The starting design is an antibody Fv modelled against the CRISPR-associated endoribonuclease Cas2 from a Chloroflexota bacterium.

Target sequence: MSAATYLRILPSSCLNLVDVLVTYDIADTEGTGQSRLRRVSGICEKYGQRVQFSVFECRLSNTKLAHMIGEIEEVIDRRRDSVIVYRFPGAAEDAKIKLGRKESRKLGEPWVF

Starting design: VH: QVQLQQSGAELVRPGTSVKMSCKAAGYTFHIIIMGWIKQRPGHGLEWIGDIILNLQVINYNEKFKVKATLTADTSSVTAYMQLSSLTSEDSAIYYCTRSHSGLFFYWGQGTLVTVSA VL: DIVMTQSPSSLAMSVGQKVTLSCKSSQSLLSSSKHGNYLAWYQQKPGQSPKMLVYFAKKRQSGVPDRFIGSGSGTDFTLTISSVQAEDLADYFCQQAYDDPLTFGAGTKLELK

This is the structural model for those sequences.
């Protein structure tokens, strides 16, 4: 990674951060899963940014990543729910292609590739 | 029962490198976070860093970033630590750990490293 | 870095006495999560590796006797041994997991008088 790319992606105060994608599928959302879904969503909102209904991007230190995962583990039903955490090798912006709306709920903004 | 088995004691010369291992057995958890802690008499316990095996995400204490290199083999659930450019200050017991939320629930038996001329 | 300060540095006690060990952090370890405080206590007997006694400030690890009681919040934490046994003679360390780098206190040595 070039020095210029490094500085643009990772500010000097945040050199030990990792970008992850959190996806989840909570069972029984009409019953006992309703509460679990709210709590998983709330945890993910505390640690990251929602990019789809059940998908969050997070930029975290390893300690904060461990905190988020631990909180999620305590909420989910391990037999019924699915939560998957994907690691980006670098900045999330460099590892994705956006199609359609560029930001949630912001219609009319120009296309940025 | 979760058990961490570390490689044996090492007697090495200054300026060389040493690589130690830590194998986890009895795992039932989904995520595997293994770490390393240095202990010297009079210096207490110092966290070196950790690795999330599944993601191969490595976090170093900045103090050890040049000295230590953490790697892991996810399939064998084995963490490795290499110490480079050894000096007498690197003589210590090195513990591997299994953590959850940054807290060290399980500890290996330790690997004694002795650096002498 | 979060500095962990333990007191006393050493303590000599008779079997059956109540022991109170102090751990203070340079900043709050309290999170908004259900976990509360990101703090643990460890016991290290001579020639042995450390063993966790208490996690999240107050939760006793499985297999740890009831006489070990963790308490406190924020910056002030206490490990109480309600009735010291001969096997409790060890070094005791606190450790924070609130932020990187993870740090330990210098320890308290408990000796039998």

Heavy-chain residues carry H:, light-chain residues L:, and target residues no prefix. Numbering is sequential along each chain. All structures and binding effects here are computed, not measured.

The Fv sits along the target's helical stretch from N62 to E74. The light chain hydrogen-bonds to T63, K64, H67 and E74, and to K46 nearby. The heavy chain touches N62, L65, I69 and E73, while its CDR-H2 reaches strand residues V18 and R87.

## Position 97 in CDR-L3

Is L:A97→L predicted to be a better, worse or equivalent binder? Far worse. The alanine's backbone hydrogen-bonds to H67, whereas the leucine variant yields no reliable placement on the target. A larger side chain may not fit here, though no new contacts are available to confirm that. The starting design remains the running best.

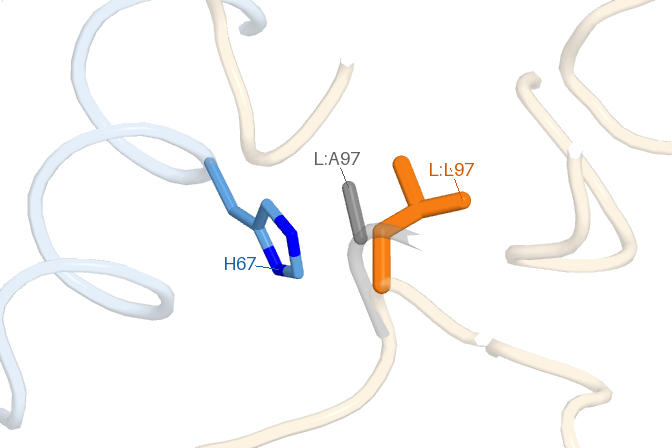
L:A97→L beside target H67, with the old side chain in gray, the new one in orange and target residues in blue. In every panel, a dashed line is a polar contact in that particular model; a bond that most other predictions lack is treated as absent in the text.

## Position 33 in CDR-L1

Relative to the running best, is L:S33→T modelled as tighter or looser? Neither; predicted affinity is about the same. Both residues rest against E71, so the added methyl group seems to offer little. Elsewhere, H:I33 gains contact with A66 and L:S32 loses its hydrogen bond to K46. Serine stays.

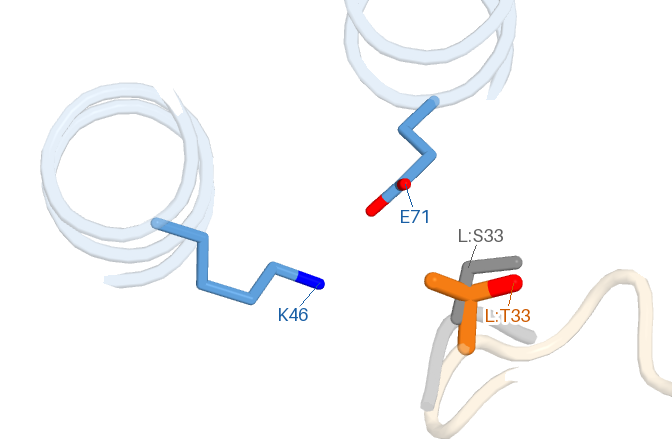
L:S33→T with target K46 and E71.

## Position 31 in CDR-H1

Does H:I31→A outperform the running best in predicted binding? Yes, it does. The isoleucine lies against I69; the alanine gives that up and makes a backbone hydrogen bond to E73. H:H30 also gains packing and a hydrogen bond with E73, and H:F29 meets R78, although the L:S32 bond to K46 is lost. Removing bulk probably lets the loop settle against the end of the helix. This variant becomes the running best.

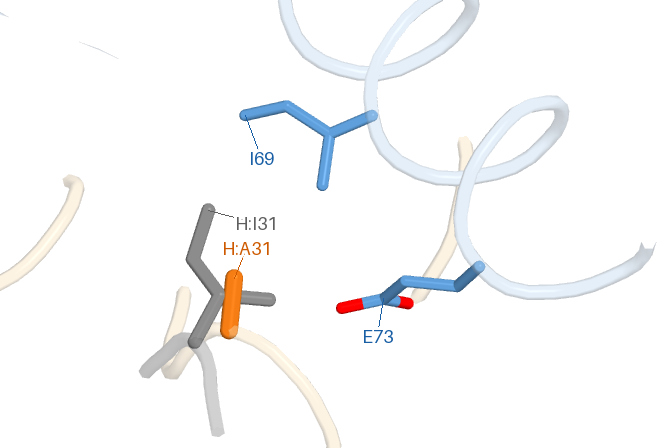
H:I31→A with target I69 and E73.

## Position 101 in CDR-H3

Is H:S101→T a predicted gain, loss or neutral change for binding? Neutral. Serine only grazes A66, H67 and G70, while threonine sits against H67. That small addition appears insufficient to matter, and the substitution is not kept.

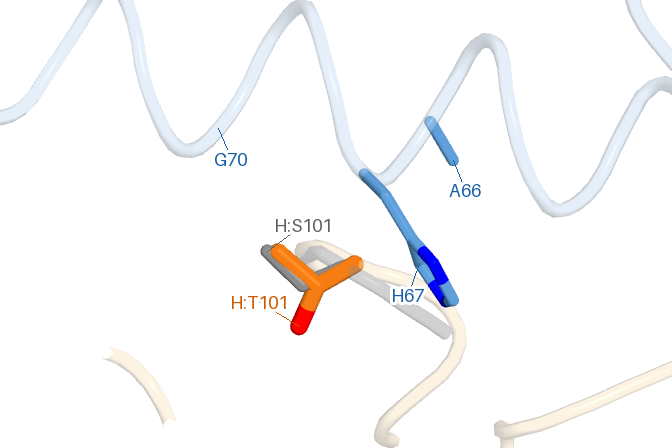
H:S101→T with target A66, H67 and G70.

## Another residue at heavy 101

Should H:S101→Y be expected to bind better, worse or equivalently? Better. Where serine hardly reaches the helix, tyrosine covers H67 and G70. Its backbone hydrogen-bonds to H67, and it also bonds to E74 and the backbone of G70. L:K34 gains a salt bridge to E74, while H:H100 and L:H35 lose contact with G70, and L:S33 with E71.

Glycine leaves a helix surface exposed, which plausibly suits a broad, flat ring. The tyrosine joins H:A31 in the running best.

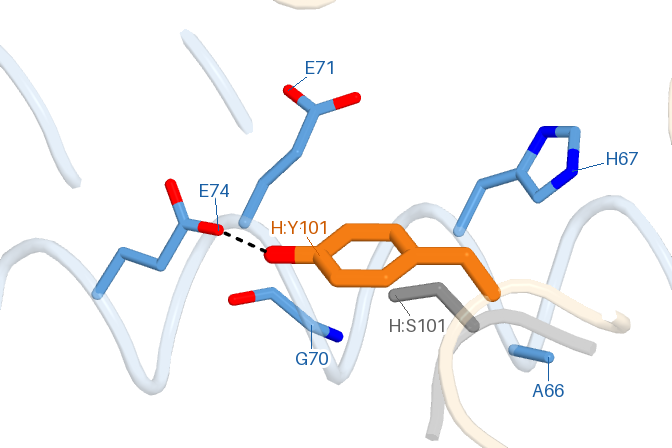
H:S101→Y with target A66, H67, G70, E71 and E74.

## Position 34 in CDR-L1

Does L:K34→Q make for a tighter or a looser predicted binder? Neither. Neutral glutamine gives up the lysine's salt bridge to E74 and only brushes R39 and E74; a hydrogen bond from L:D100 to S61 also disappears. The lysine starts out near the positive R39, so attraction and repulsion may roughly cancel. It stays in place.

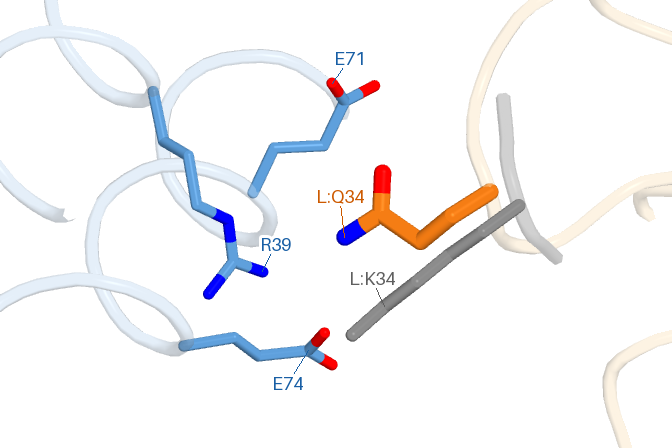
L:K34→Q with target R39, E71 and E74.

## Position 32 in CDR-L1

Is L:S32→L predicted to outperform the running best? No, they perform alike. By now the serine scarcely touches K46, and leucine finds no lasting partner. The L:D100 bond to S61 is again lost. Position 32 seems to lie at the fringe of the interface, and serine is retained.

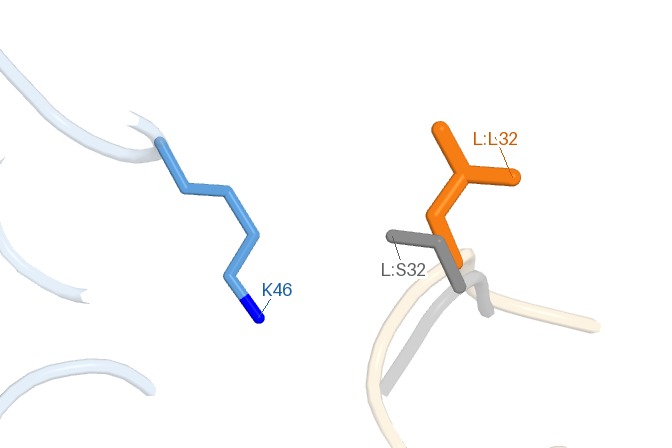
L:S32→L with target K46.

## Position 102 in CDR-L3

Does L:L102→I count as a gain, a loss or neutral in modelled binding? Neutral. Both isomers only skim T63, so moving the branch point probably changes little that the target encounters. The running best is unchanged.

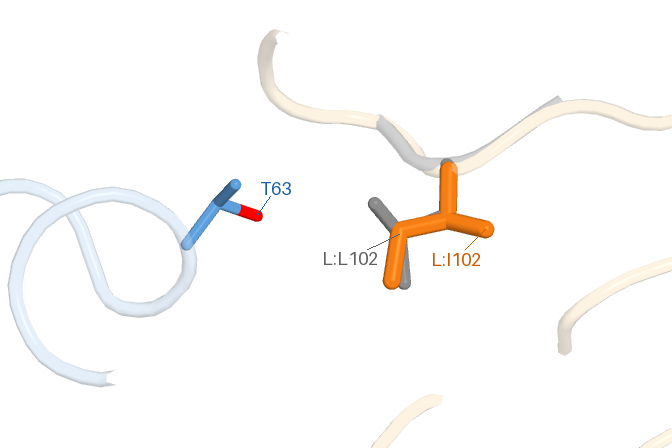
L:L102→I with target T63.

## Position 33 in CDR-H1

Is H:I33→Y better, worse or equivalent in predicted binding? Worse. Both side chains pack against A66, and L:D100 trades its hydrogen bond to S61 for one to the backbone of N62. These contacts do not clearly explain the decline. A compact aliphatic group may suit this nonpolar spot better than a long ring with a polar tip. Isoleucine stays.

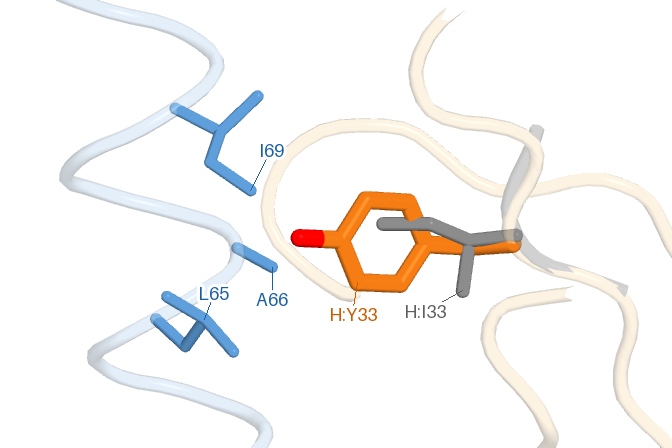
H:I33→Y with target L65, A66 and I69.

## Position 102 in CDR-H3

Against the running best, is H:G102→M expected to bind more tightly or more loosely? More tightly. Glycine makes only glancing contact with A66, whereas methionine lies across N62, T63 and A66. H:D50 gains a hydrogen bond to N62, and L:D100 loses its bond to S61. The flexible, nonpolar side chain likely fills space left empty at the start of the helix. It is carried forward with H:A31 and H:Y101.

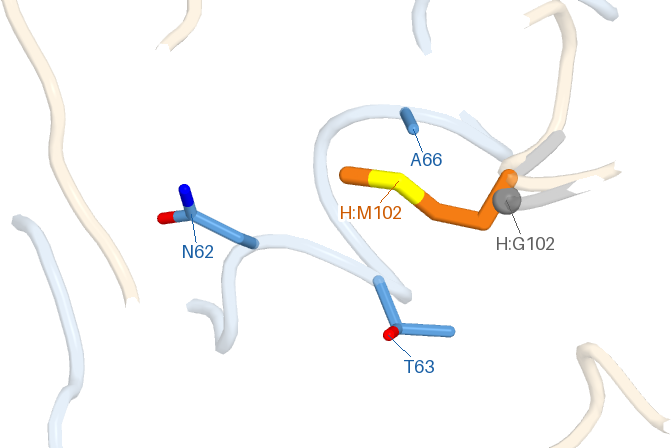
H:G102→M with target N62, T63 and A66.

## Returning to heavy 101

Does H:Y101→E outperform the running best in the predictions? No, it underperforms. Glutamate still touches H67 and G70, but loses the tyrosine's hydrogen bonds and its packing on E71 and E74. It also puts a negative charge near E74. H:H100 regains G70, while the H:D50 bond to N62 and H:L55 packing on R87 are lost. Reduced coverage and repulsion probably both contribute, and tyrosine stays.

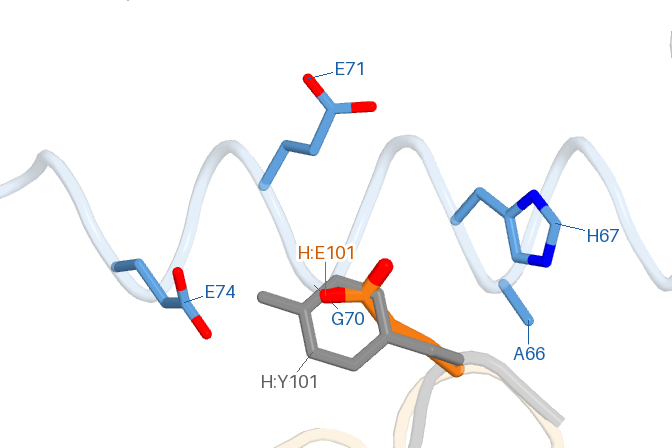
H:Y101→E with target A66, H67, G70, E71 and E74.

## Returning to heavy 33

Would H:I33→K be labelled a gain, a loss or neutral for predicted binding? A large loss. Isoleucine's packing on A66 gives way to faint contact with N62 and A66. Nearby, H:I52 loses its packing on L65, H:V57 on V18, and H:M102 on N62, although L:D99 gains a hydrogen bond to S61. Like tyrosine, lysine is longer and more polar than isoleucine, and its charge may be especially costly in these nonpolar surroundings. It is not kept.

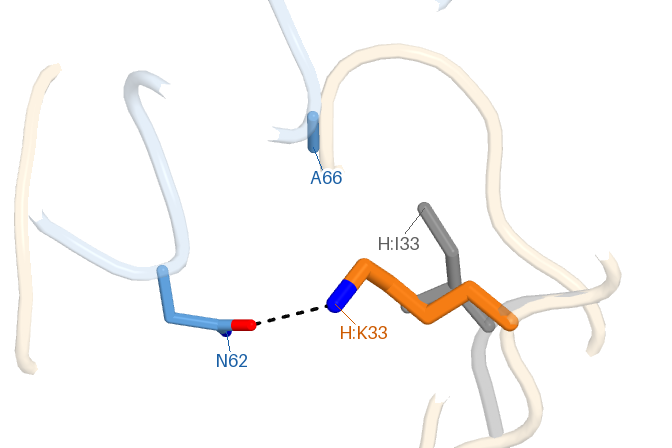
H:I33→K with target N62 and A66.

## Returning to light 97

How does L:A97→Q evaluate as a modelled binder: better, worse or equivalent? Far worse. Glutamine preserves the backbone hydrogen bond to H67, but H:Y101 loses its own backbone bond to that residue and H:M102 loses contact with N62. With leucine and glutamine both faring badly, size is a likelier cause than polarity: extra bulk may displace CDR-H3. Alanine stays.

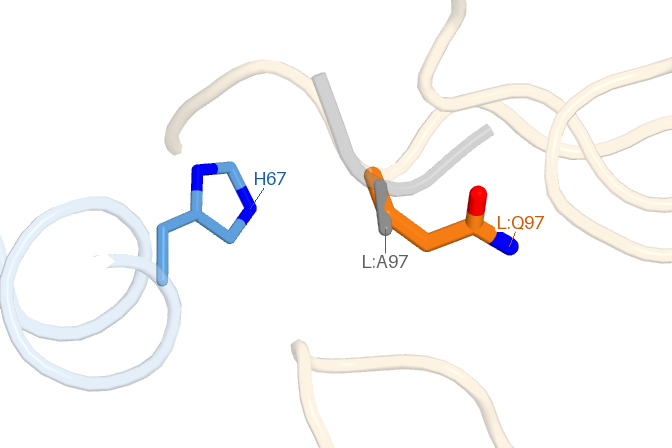
L:A97→Q with target H67.

## Returning to light 102

With H:M102 now in the running best, is L:L102→I predicted to be tighter or looser? Neither, as before. Each isomer has only marginal contact with T63. The H:D50 bond and H:M102 packing at N62 both drop out, suggesting that these particular contacts are dispensable. Leucine is retained.

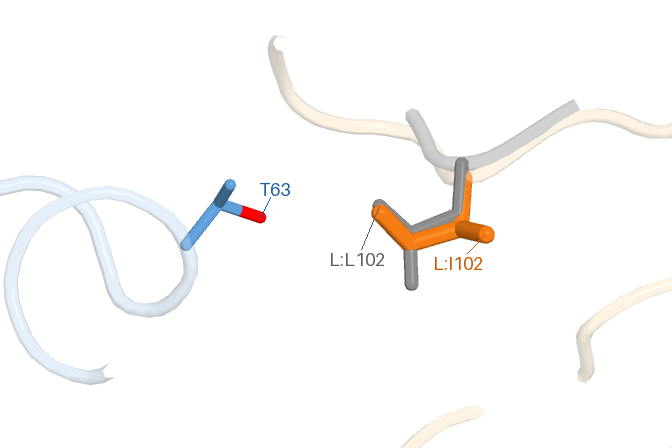
L:L102→I with target T63.

## Position 98 in CDR-L3

Is L:Y98→I expected to outperform the running best at binding? No, they perform alike. Both residues hydrogen-bond to K64 through the backbone, which may explain why the ring can be replaced at no evident cost. The substitution is not carried forward.

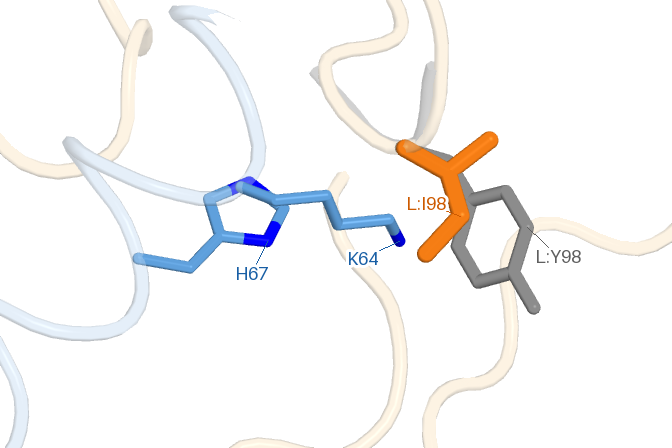
L:Y98→I with target K64 and H67.

## Position 30 in CDR-H1

For computed binding, is H:H30→L a gain, a loss or neutral? Neutral. Histidine packs against E73 and hydrogen-bonds to it; leucine keeps the packing, bonds through its backbone and also reaches R78. H:F29 loses R78, while H:Y101 gains a hydrogen bond to the backbone of E71. The exchanges appear to balance, and histidine stays.

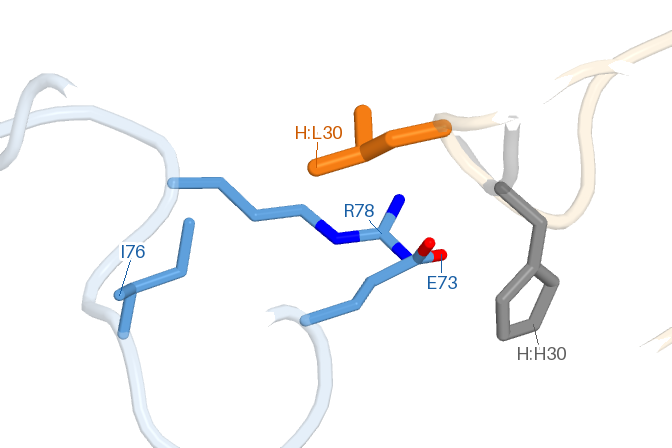
H:H30→L with target E73, I76 and R78.

## The side chain at heavy 101

Is H:Y101→F predicted to bind better, worse or equivalently? Equivalently. Phenylalanine keeps the backbone bond to H67 and the packing across H67, G70, E71 and E74. Lacking the hydroxyl, it loses the hydrogen bonds to G70 and E74. Taken with serine, threonine and glutamate, this suggests that the aromatic ring supplies most of the benefit. Tyrosine is retained.

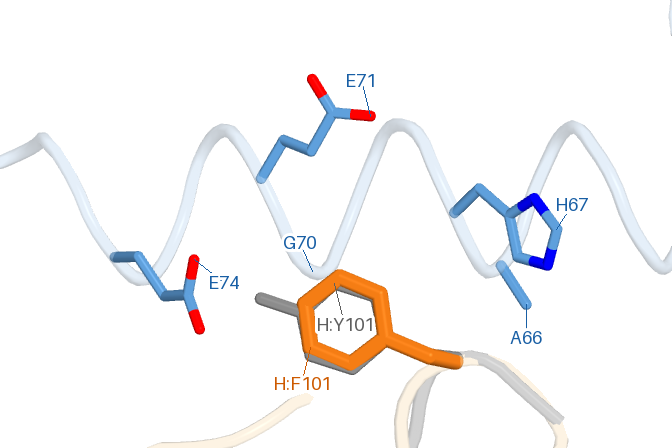
H:Y101→F with target A66, H67, G70, E71 and E74.

## What this target wants

The best design overall combines H:I31→A, H:S101→Y and H:G102→M with the original light chain. It has a confidently modelled interface and is predicted to bind far better than the starting design.

Final design: VH: QVQLQQSGAELVRPGTSVKMSCKAAGYTFHAIIMGWIKQRPGHGLEWIGDIILNLQVINYNEKFKVKATLTADTSSVTAYMQLSSLTSEDSAIYYCTRSHYMLFFYWGQGTLVTVSA VL: DIVMTQSPSSLAMSVGQKVTLSCKSSQSLLSSSKHGNYLAWYQQKPGQSPKMLVYFAKKRQSGVPDRFIGSGSGTDFTLTISSVQAEDLADYFCQQAYDDPLTFGAGTKLELK

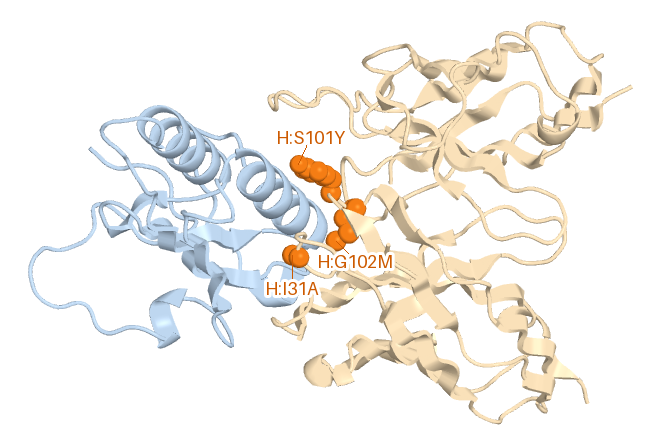
The whole final complex, with the target in pale blue, the binder in pale orange and the side chains that differ from the start as orange spheres.

The predictions favor close coverage of the N62–E74 helix by CDR-H3: an aromatic ring at H:101, either tyrosine or phenylalanine, over H67 and G70, and methionine rather than glycine at H:102, across N62, T63 and A66. They favor small residues where the backbone makes the bond at H:31 and L:97, with alanine facing E73 and H67 respectively. At H:33, compact, nonpolar isoleucine suits A66 best among the residues tried. CDR-H2 maintains contacts with N62, L65, V18 and R87, though its side chains are untested.

The substitutions tried at H:30, L:32, L:33, L:34, L:98 and L:102 make little predicted difference. The predictions favor avoiding bulk at L:97, long polar or charged side chains at H:33, and a negative charge at H:101 beside E74.